Engineer: The target is a protein from the Bacteroidota/Chlorobiota group containing a co-chaperone DjlA N-terminal domain. Its site is mostly helical, with some loops.

Target sequence: MSNELLNKAVSTCFAKIARVDGSIGKEEIDIMNSSDFLKKYKNGNIESIDTSNFFNKIQGEFGSVMKEKLDDEEKKEFIYELVSLIKADNKVHDHEFFLLGHIANSIGFSPTRVAEIINEKGLDSSKTTGWFSWLFG

Starting nanobody, numbered sequentially like the target: QVQLVESGGGLVQPGGSLRLSCAASGFTFSDYIMIWVRQAPGKGPEWIAYIFPDGSSGRDDSTKGRFTISRDNAKNTLYLQMTSLKPEDTALYYCARIARGSFTLDYRGPGTQVTVSS

This is the structural model for those sequences.
Amino acid sequence: MSNELLNKAVSTCFAKIARVDGSIGKEEIDIMNSSDFLKKYKNGNIESIDTSNFFNKIQGEFGSVMKEKLDDEEKKEFIYELVSLIKADNKVHDHEFFLLGHIANSIGFSPTRVAEIINEKGLDSSKTTGWFSWLFG
Amino acid sequence: QVQLVESGGGLVQPGGSLRLSCAASGFTFSDYIMIWVRQAPGKGPEWIAYIFPDGSSGRDDSTKGRFTISRDNAKNTLYLQMTSLKPEDTALYYCARIARGSFTLDYRGPGTQVTVSS
């Protein structure tokens, strides 16, 4: 409740990742509904969140408010939760990881830090198509 | 030196179609993710679509599927096929290269103007 822009920024990132290939699936809905982290920032029905102009918003006000208002542990937890969402659908993840990279960059996470989180979640960056090499290349 | 040069813009009536091209030189085009961005007067830049070296692509919801990005690595050329054009699509359209290691745009072209007007 305390910061409506922050809540909207966090919720929109989850919504964008969840629907990158279309509508949000049941698995993604279940994961988001069970996330204690997302509950702190949830801003209405995640299925109805407007994700248009996402890249402009993430490079602007959304990225700025998250970078300013989330502390280091909250930033880490945020990225962990997004990776968990990416992992849940068992699909090739190139576009989701591309979006994750932009989100992480907007809050000041280094490419090395993002890679560590991805590997901690059991996703082998060497098995994704070129985005991980592109990130660190 | 890296160069990106767009072409194919112009004046078109609502409902019309345009195909934009972006000629790339000065780098190994086939190694980079490429992107189309537009910027309307008085607004911030808006990502339209991106395309990976292997041809897989994604787009922003704002175009509602009317725009299709593609690339020809043999010709070092990036394309944007636009259909069902609307007045709100009026903007400067430019291509850009995604920097390795930071997810930022490191080079962009001067852009080509698209104007949709009856």

How do they meet?

Analyst: Binder Ile33, Trp47, Tyr50, Phe52 and Phe103 surround target Phe98, while CDR2 reaches target Asp94 and His95 and CDR3 lies against target Trp134. Every structure, gain, loss and tie here is a computational estimate, not a measurement.

Engineer: Binder Tyr50 contacts target Phe55, His95 and Phe98, Ser56 grazes target His95, and Ile98 and Arg100 meet target Trp134. Are Y50W, S56R, I98P and R100F together expected to enhance or reduce affinity?

Analyst: They are expected to reduce it. No reliable pose emerges, so contacts cannot explain why.

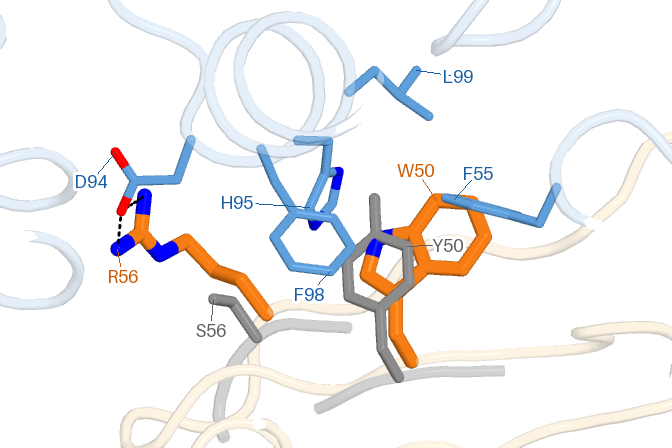
Y50W and S56R near target His95 and Phe98, with old side chains gray, new ones orange and target residues blue. In every panel, a dashed line is a polar contact in that particular model; the discussion ignores those that don't recur across predictions.

Engineer: Binder Phe52 packs against target Asp94, His95, Phe98 and Trp131, alongside Tyr50. Is Y50D with F52M likely to harm binding?

Analyst: Yes, it is predicted to be harmful. The pose is uncertain, but losing two rings plausibly uncovers target Phe98.

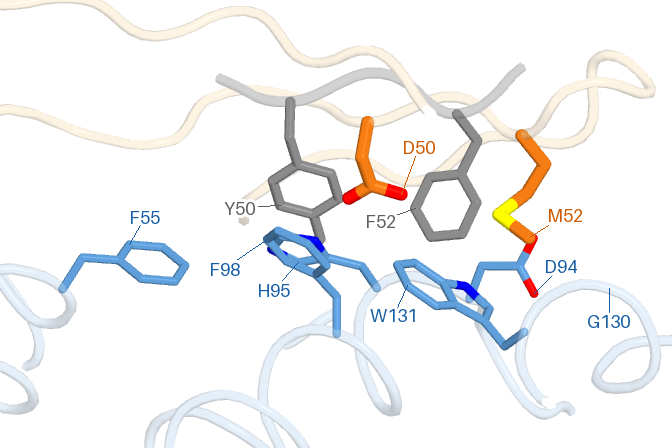
F52M and Y50D near target His95 and Phe98.

Engineer: Binder Ser57 hydrogen-bonds through its backbone to target His95, which Gly58 brushes, and Ala99 skims target Trp134. Characterise S57L, G58S and A99M combined with F52N.

Analyst: Binding is predicted to be impaired. Without a dependable pose, the cause stays open.

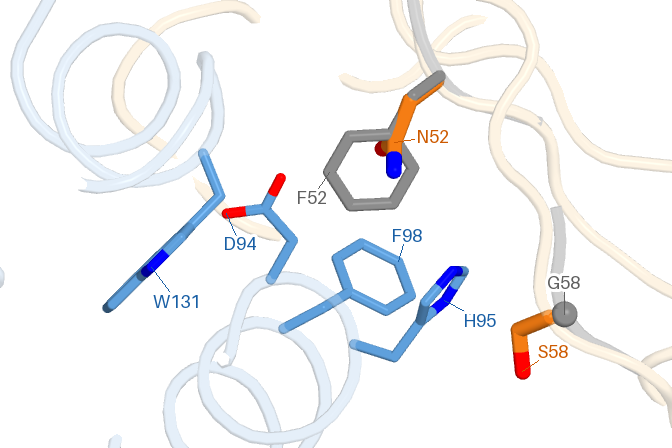
F52N and G58S laid onto the earlier design's pose, near target His95 and Phe98.

Engineer: Binder Tyr50 also hydrogen-bonds to target His95. Could Y50R alone boost binding?

Analyst: No, it is predicted to weaken binding. The mutant cannot be placed confidently, though a flexible, charged side chain may suit this aromatic patch poorly.

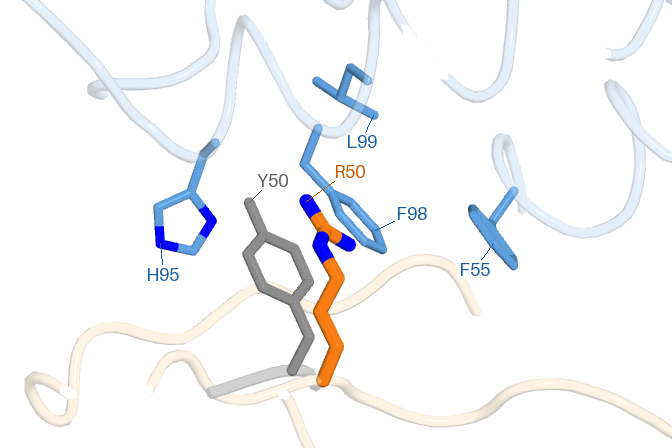
Y50R near target Phe55, His95 and Phe98.

Engineer: Binder Thr104 has no lasting target contact. Would T104E be a step backward?

Analyst: No, the prediction is more like standing still. Glutamate finds no stable partner either, which may explain the tie despite small shifts elsewhere. The start remains the best design so far.

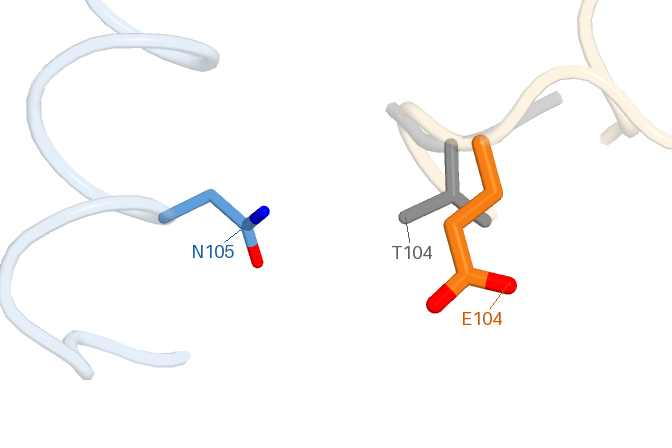
T104E near target Asn105.

Engineer: Binder Asp54 also lacks a regular partner. Is D54S expected to enhance or reduce affinity?

Analyst: It is expected to enhance it, and is carried forward. Ser54 grazes target Asp94, and the backbone of binder Pro45 gains a hydrogen bond to target Asn56. Removing a negative charge near Asp94 probably relieves repulsion.

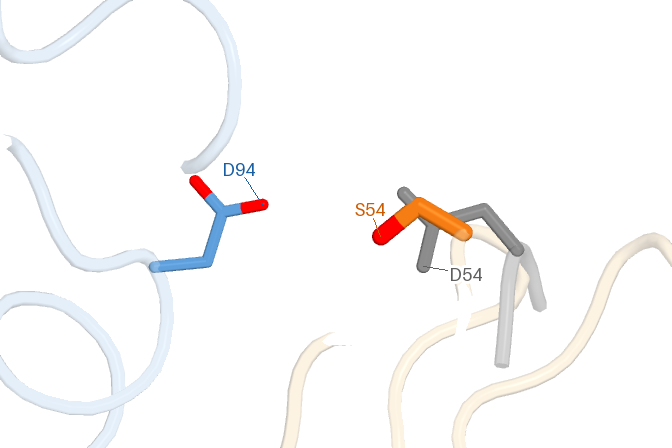
D54S near target Asp94.

Engineer: Binder Phe103 now rests on target Gly101, His102, Trp131 and Leu135. Is F103Y likely to be harmful?

Analyst: No, it is predicted to be neutral, and it is not kept. Tyrosine swaps target Trp131 for Asn105 and retains the rest, apparently an even trade.

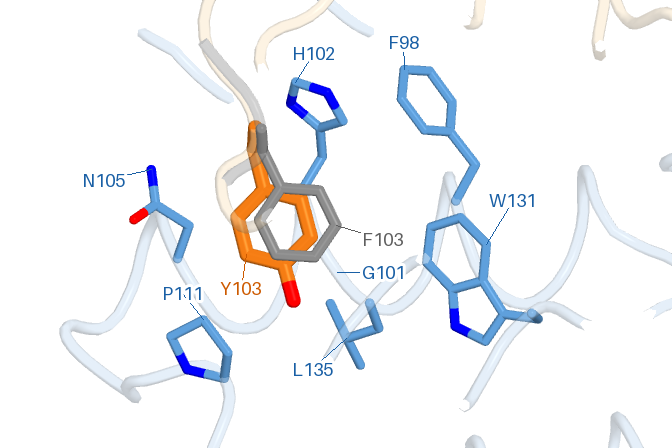
F103Y near target His102, Asn105 and Trp131.

Engineer: Binder Ile33 contacts target Phe98 and Trp134, Phe52 contacts target Asp94 and Phe98, and Asp31 and Ser102 skim target Trp134. Characterise D31E, I33R, F52L and S102T together.

Analyst: Modelled binding is impaired. Arg33 hydrogen-bonds to the backbone of target Trp134 and Leu135, but neither it nor Leu52 packs against target Phe98. Polar bonds may not repay that lost hydrophobic cover, though no substitution is isolated.

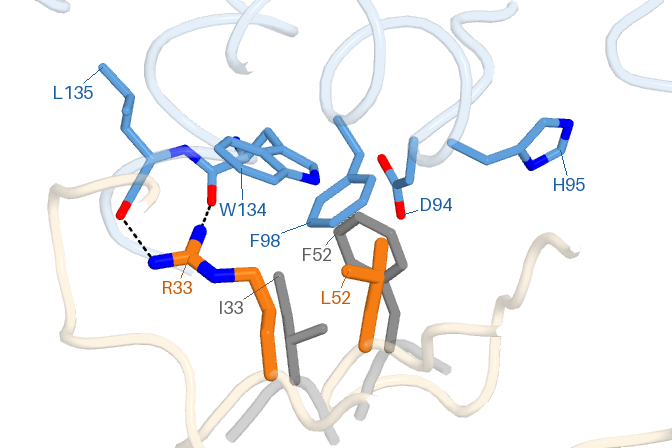
F52L and I33R near target Phe98 and Trp134.

Engineer: Binder Arg100 leans on target Trp134, and Phe103 fills the patch around target His102. Could R100Y with F103N boost binding?

Analyst: No, the pair is expected to weaken it. Tyr100 still meets target Trp134, but Asn103 keeps only target His102. A small amide probably cannot fill the ring's space.

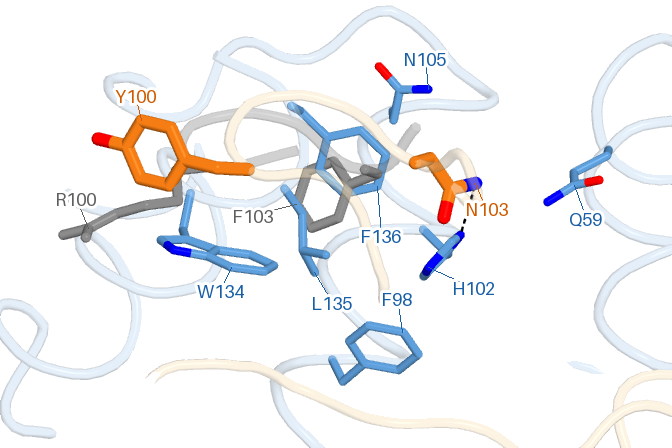
F103N and R100Y near target His102 and Trp134.

Engineer: Binder Tyr50 still spans target Phe55, His95 and Phe98, and Arg59's backbone bonds to target Lys16. Would Y50N with R59Y be a step backward?

Analyst: Yes, predicted binding worsens. Asn50 bonds to target His95 and touches Phe98 but misses Phe55, and the backbone bonds to target Lys16 and Asn56 disappear. Either substitution could be responsible.

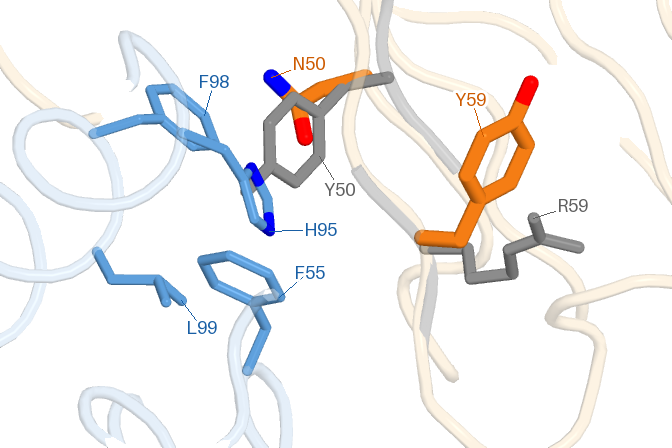
Y50N and R59Y near target Phe55 and His95.

Engineer: Binder Phe52 and Ile98 cover target Phe98, Ile98 and Arg100 meet target Trp134, and Ser56 brushes target Asp94. Are F52W, S56R, I98L and R100Y together expected to raise or lower affinity?

Analyst: They are expected to lower it, although Arg56 forms a salt bridge with target Asp94 and binder Asp60 with target Lys16. Packing on target Trp134 thins and binder Ile33 leaves target Phe98, which may outweigh the new charge pairs.

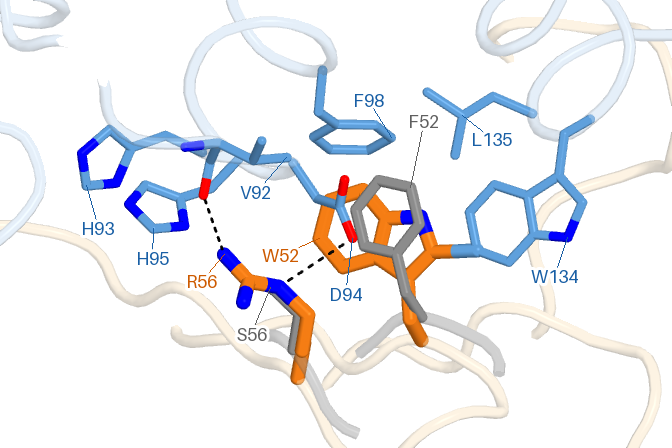
F52W and S56R near target Asp94 and Phe98.

Engineer: Binder Ser102 grazes target Trp134, while Phe103 contacts target Gly101, His102, Trp131 and Leu135. Is S102G with F103L likely to harm binding?

Analyst: No, it is predicted to be beneficial, and both are kept. Leu103 packs against target Phe98, Gly101, His102 and Asn105, with a backbone hydrogen bond to His102. Binder Ser54 also bonds to target Asp94. Glycine's flexibility may help the loop seat leucine, but the credit cannot be divided.

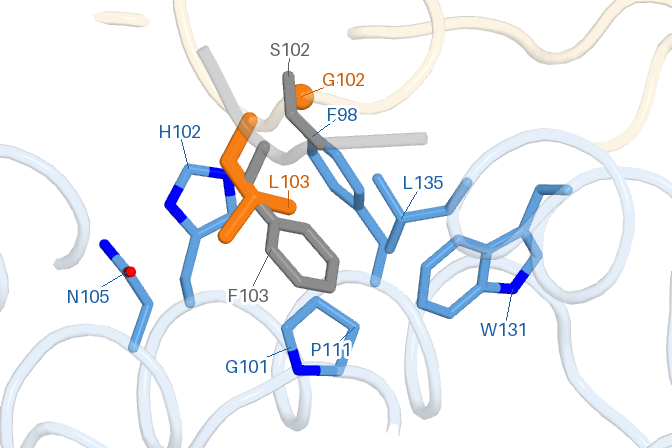
F103L and S102G near target Phe98, His102 and Asn105.

Engineer: Binder Ile98 touches target Phe98 and Trp134. Characterise I98H.

Analyst: Computed binding is essentially unchanged, so isoleucine stays. His98 packs against target Phe98 and His102 and hydrogen-bonds to the latter. CDR2 meanwhile loses bonds to target Asp94 and His95, perhaps cancelling the gain.

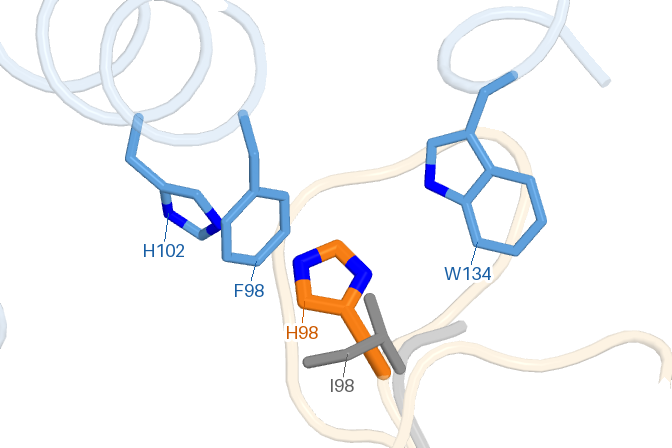
I98H near target Phe98, His102 and Trp134.

Engineer: Binder Asp31 skims target Trp134, while Tyr50, Ile98 and Leu103 all contact target Phe98. Could D31S, Y50T, I98H and L103Y together boost binding?

Analyst: Yes, they are predicted to, giving a new best design so far. Thr50 touches only target Phe98. His98 bonds to target His102 and packs against Phe98 and Leu135, while Tyr103 meets target His102, Asn105 and Phe136. Binder Ser56 gains a bond to target Asp94, though backbone bonds to target His95 and Lys16 go. His98 and Tyr103 are each neutral in earlier mutants, so the substitutions may cooperate.

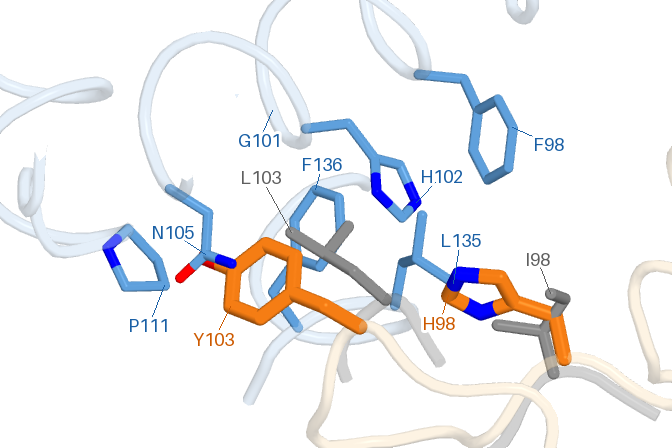
L103Y and I98H near target His102, Asn105 and Phe136.

Engineer: Would H98L, replacing the binder histidine bonded to target His102, be a step backward?

Analyst: Yes, predicted binding worsens sharply. Leu98 contacts target Phe98 and Trp134 but loses His102 and Leu135, and binder Ile33 slips off target Phe98. In this setting, histidine's polar ring seems to anchor the loop as hydrophobic bulk cannot.

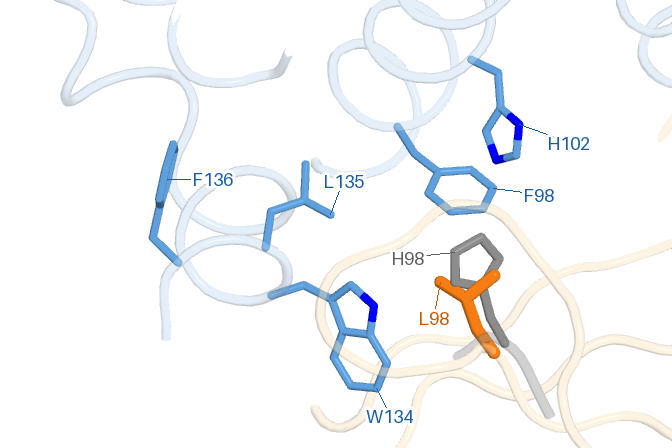
H98L near target Phe98, His102 and Trp134.

Engineer: Binder Phe52 lies against target Asp94, His95 and Phe98. Is F52N expected to enhance or reduce affinity?

Analyst: It is expected to reduce it. Asn52 bonds to target Asp94, but binder Ser54 and Ser56 stop doing so, and the ring's packing on target His95 and Phe98 is gone. Phenylalanine probably both covers that surface and positions the serines.

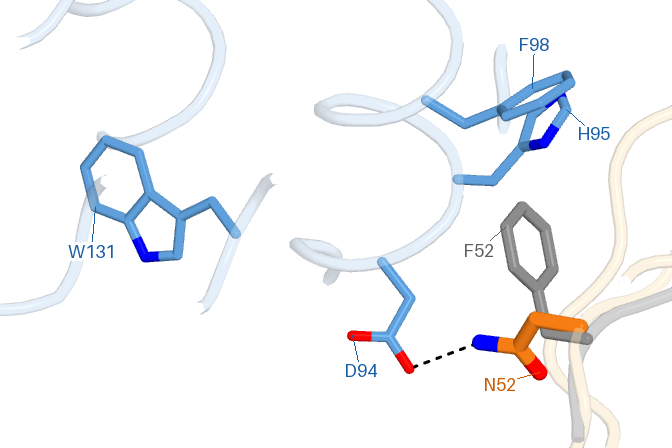
F52N near target Asp94, His95 and Phe98.

Engineer: Binder His98 and Tyr103 both contact target His102, and the tyrosine reaches target Asn105 and Phe136. Is H98I with Y103F likely to be harmful?

Analyst: Yes, it is predicted to be very harmful. Phe103 packs widely, but Ile98 touches only target Trp134. Losing histidine is the probable cause, given H98L, though the hydroxyl may matter too. Both replacements are starting residues, which suggests their value depends on their surroundings.

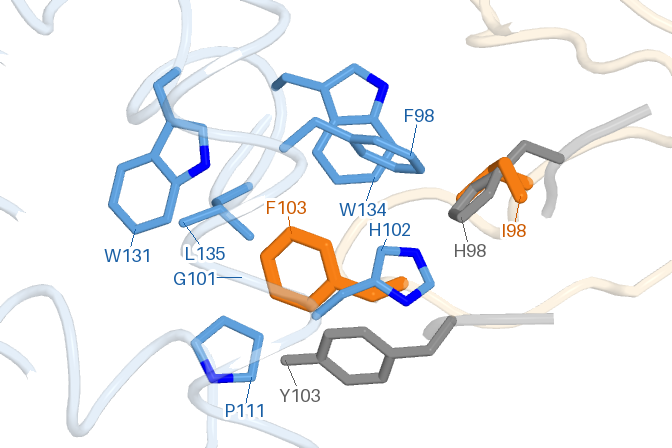
Y103F and H98I near target Phe98, His102 and Trp134.

Engineer: Binder Ile33 contacts target Phe98, Trp134 and Leu135, and Pro53 meets target Trp134. Binder Ser56 bonds to target Asp94, and Gly102 brushes target Leu135 and Phe136. Characterise I33L, P53V, S56M and G102I together.

Analyst: Predicted binding is greatly impaired. Leu33 loses target Leu135, Val53 has no stable partner, and Met56 touches target Asp94 without the hydrogen bond. Ile102 may also restrict the loop, but the effects cannot be separated.

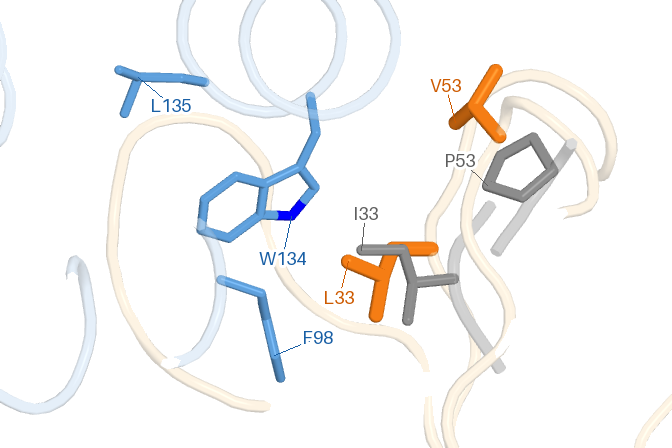
I33L and P53V near target Phe98, Trp134 and Leu135.

Engineer: Which design is best overall?

Analyst: The one carrying D31S, Y50T, D54S, I98H, S102G and F103Y. It is predicted to bind far better than the start, with a confidently modelled interface.

Final sequence: QVQLVESGGGLVQPGGSLRLSCAASGFTFSSYIMIWVRQAPGKGPEWIATIFPSGSSGRDDSTKGRFTISRDNAKNTLYLQMTSLKPEDTALYYCARHARGGYTLDYRGPGTQVTVSS

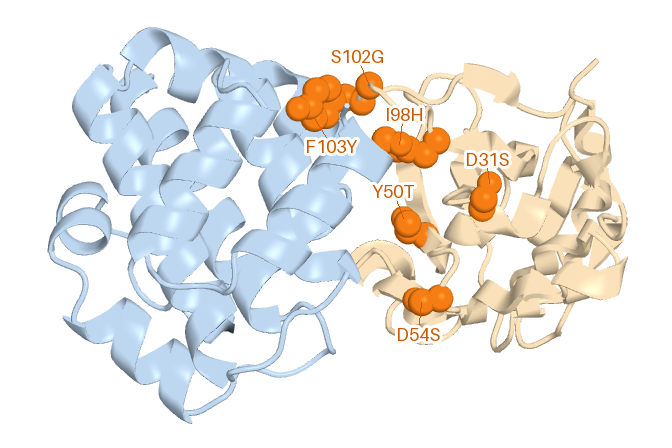
The final complex, with the target pale blue, the binder pale orange and side chains that differ from the start as orange spheres.

Engineer: What does this target want from a binder?

Analyst: The predictions favor hydrophobic cover on target Phe98 and Trp134, supplied between them by binder Ile33, Trp47, Phe52 and Pro53. Beside target Asp94, they favor small, neutral hydrogen-bond donors at binder positions 54 and 56. In CDR3, they favor His98 bonded to target His102, in the company of Thr50, Gly102 and a sizeable side chain such as tyrosine at 103. Binder Asp60 and Asp61 add polar contacts around target Lys16 and Thr51 to Phe54, although, like Trp47, they are never varied.

They disfavor an acid at binder position 54, arginine at 50, asparagine at 52 and probably 103, and an aliphatic replacement for His98 in the final setting. Above all, they argue against trading packing on the target's aromatic residues for extra hydrogen bonds or salt bridges.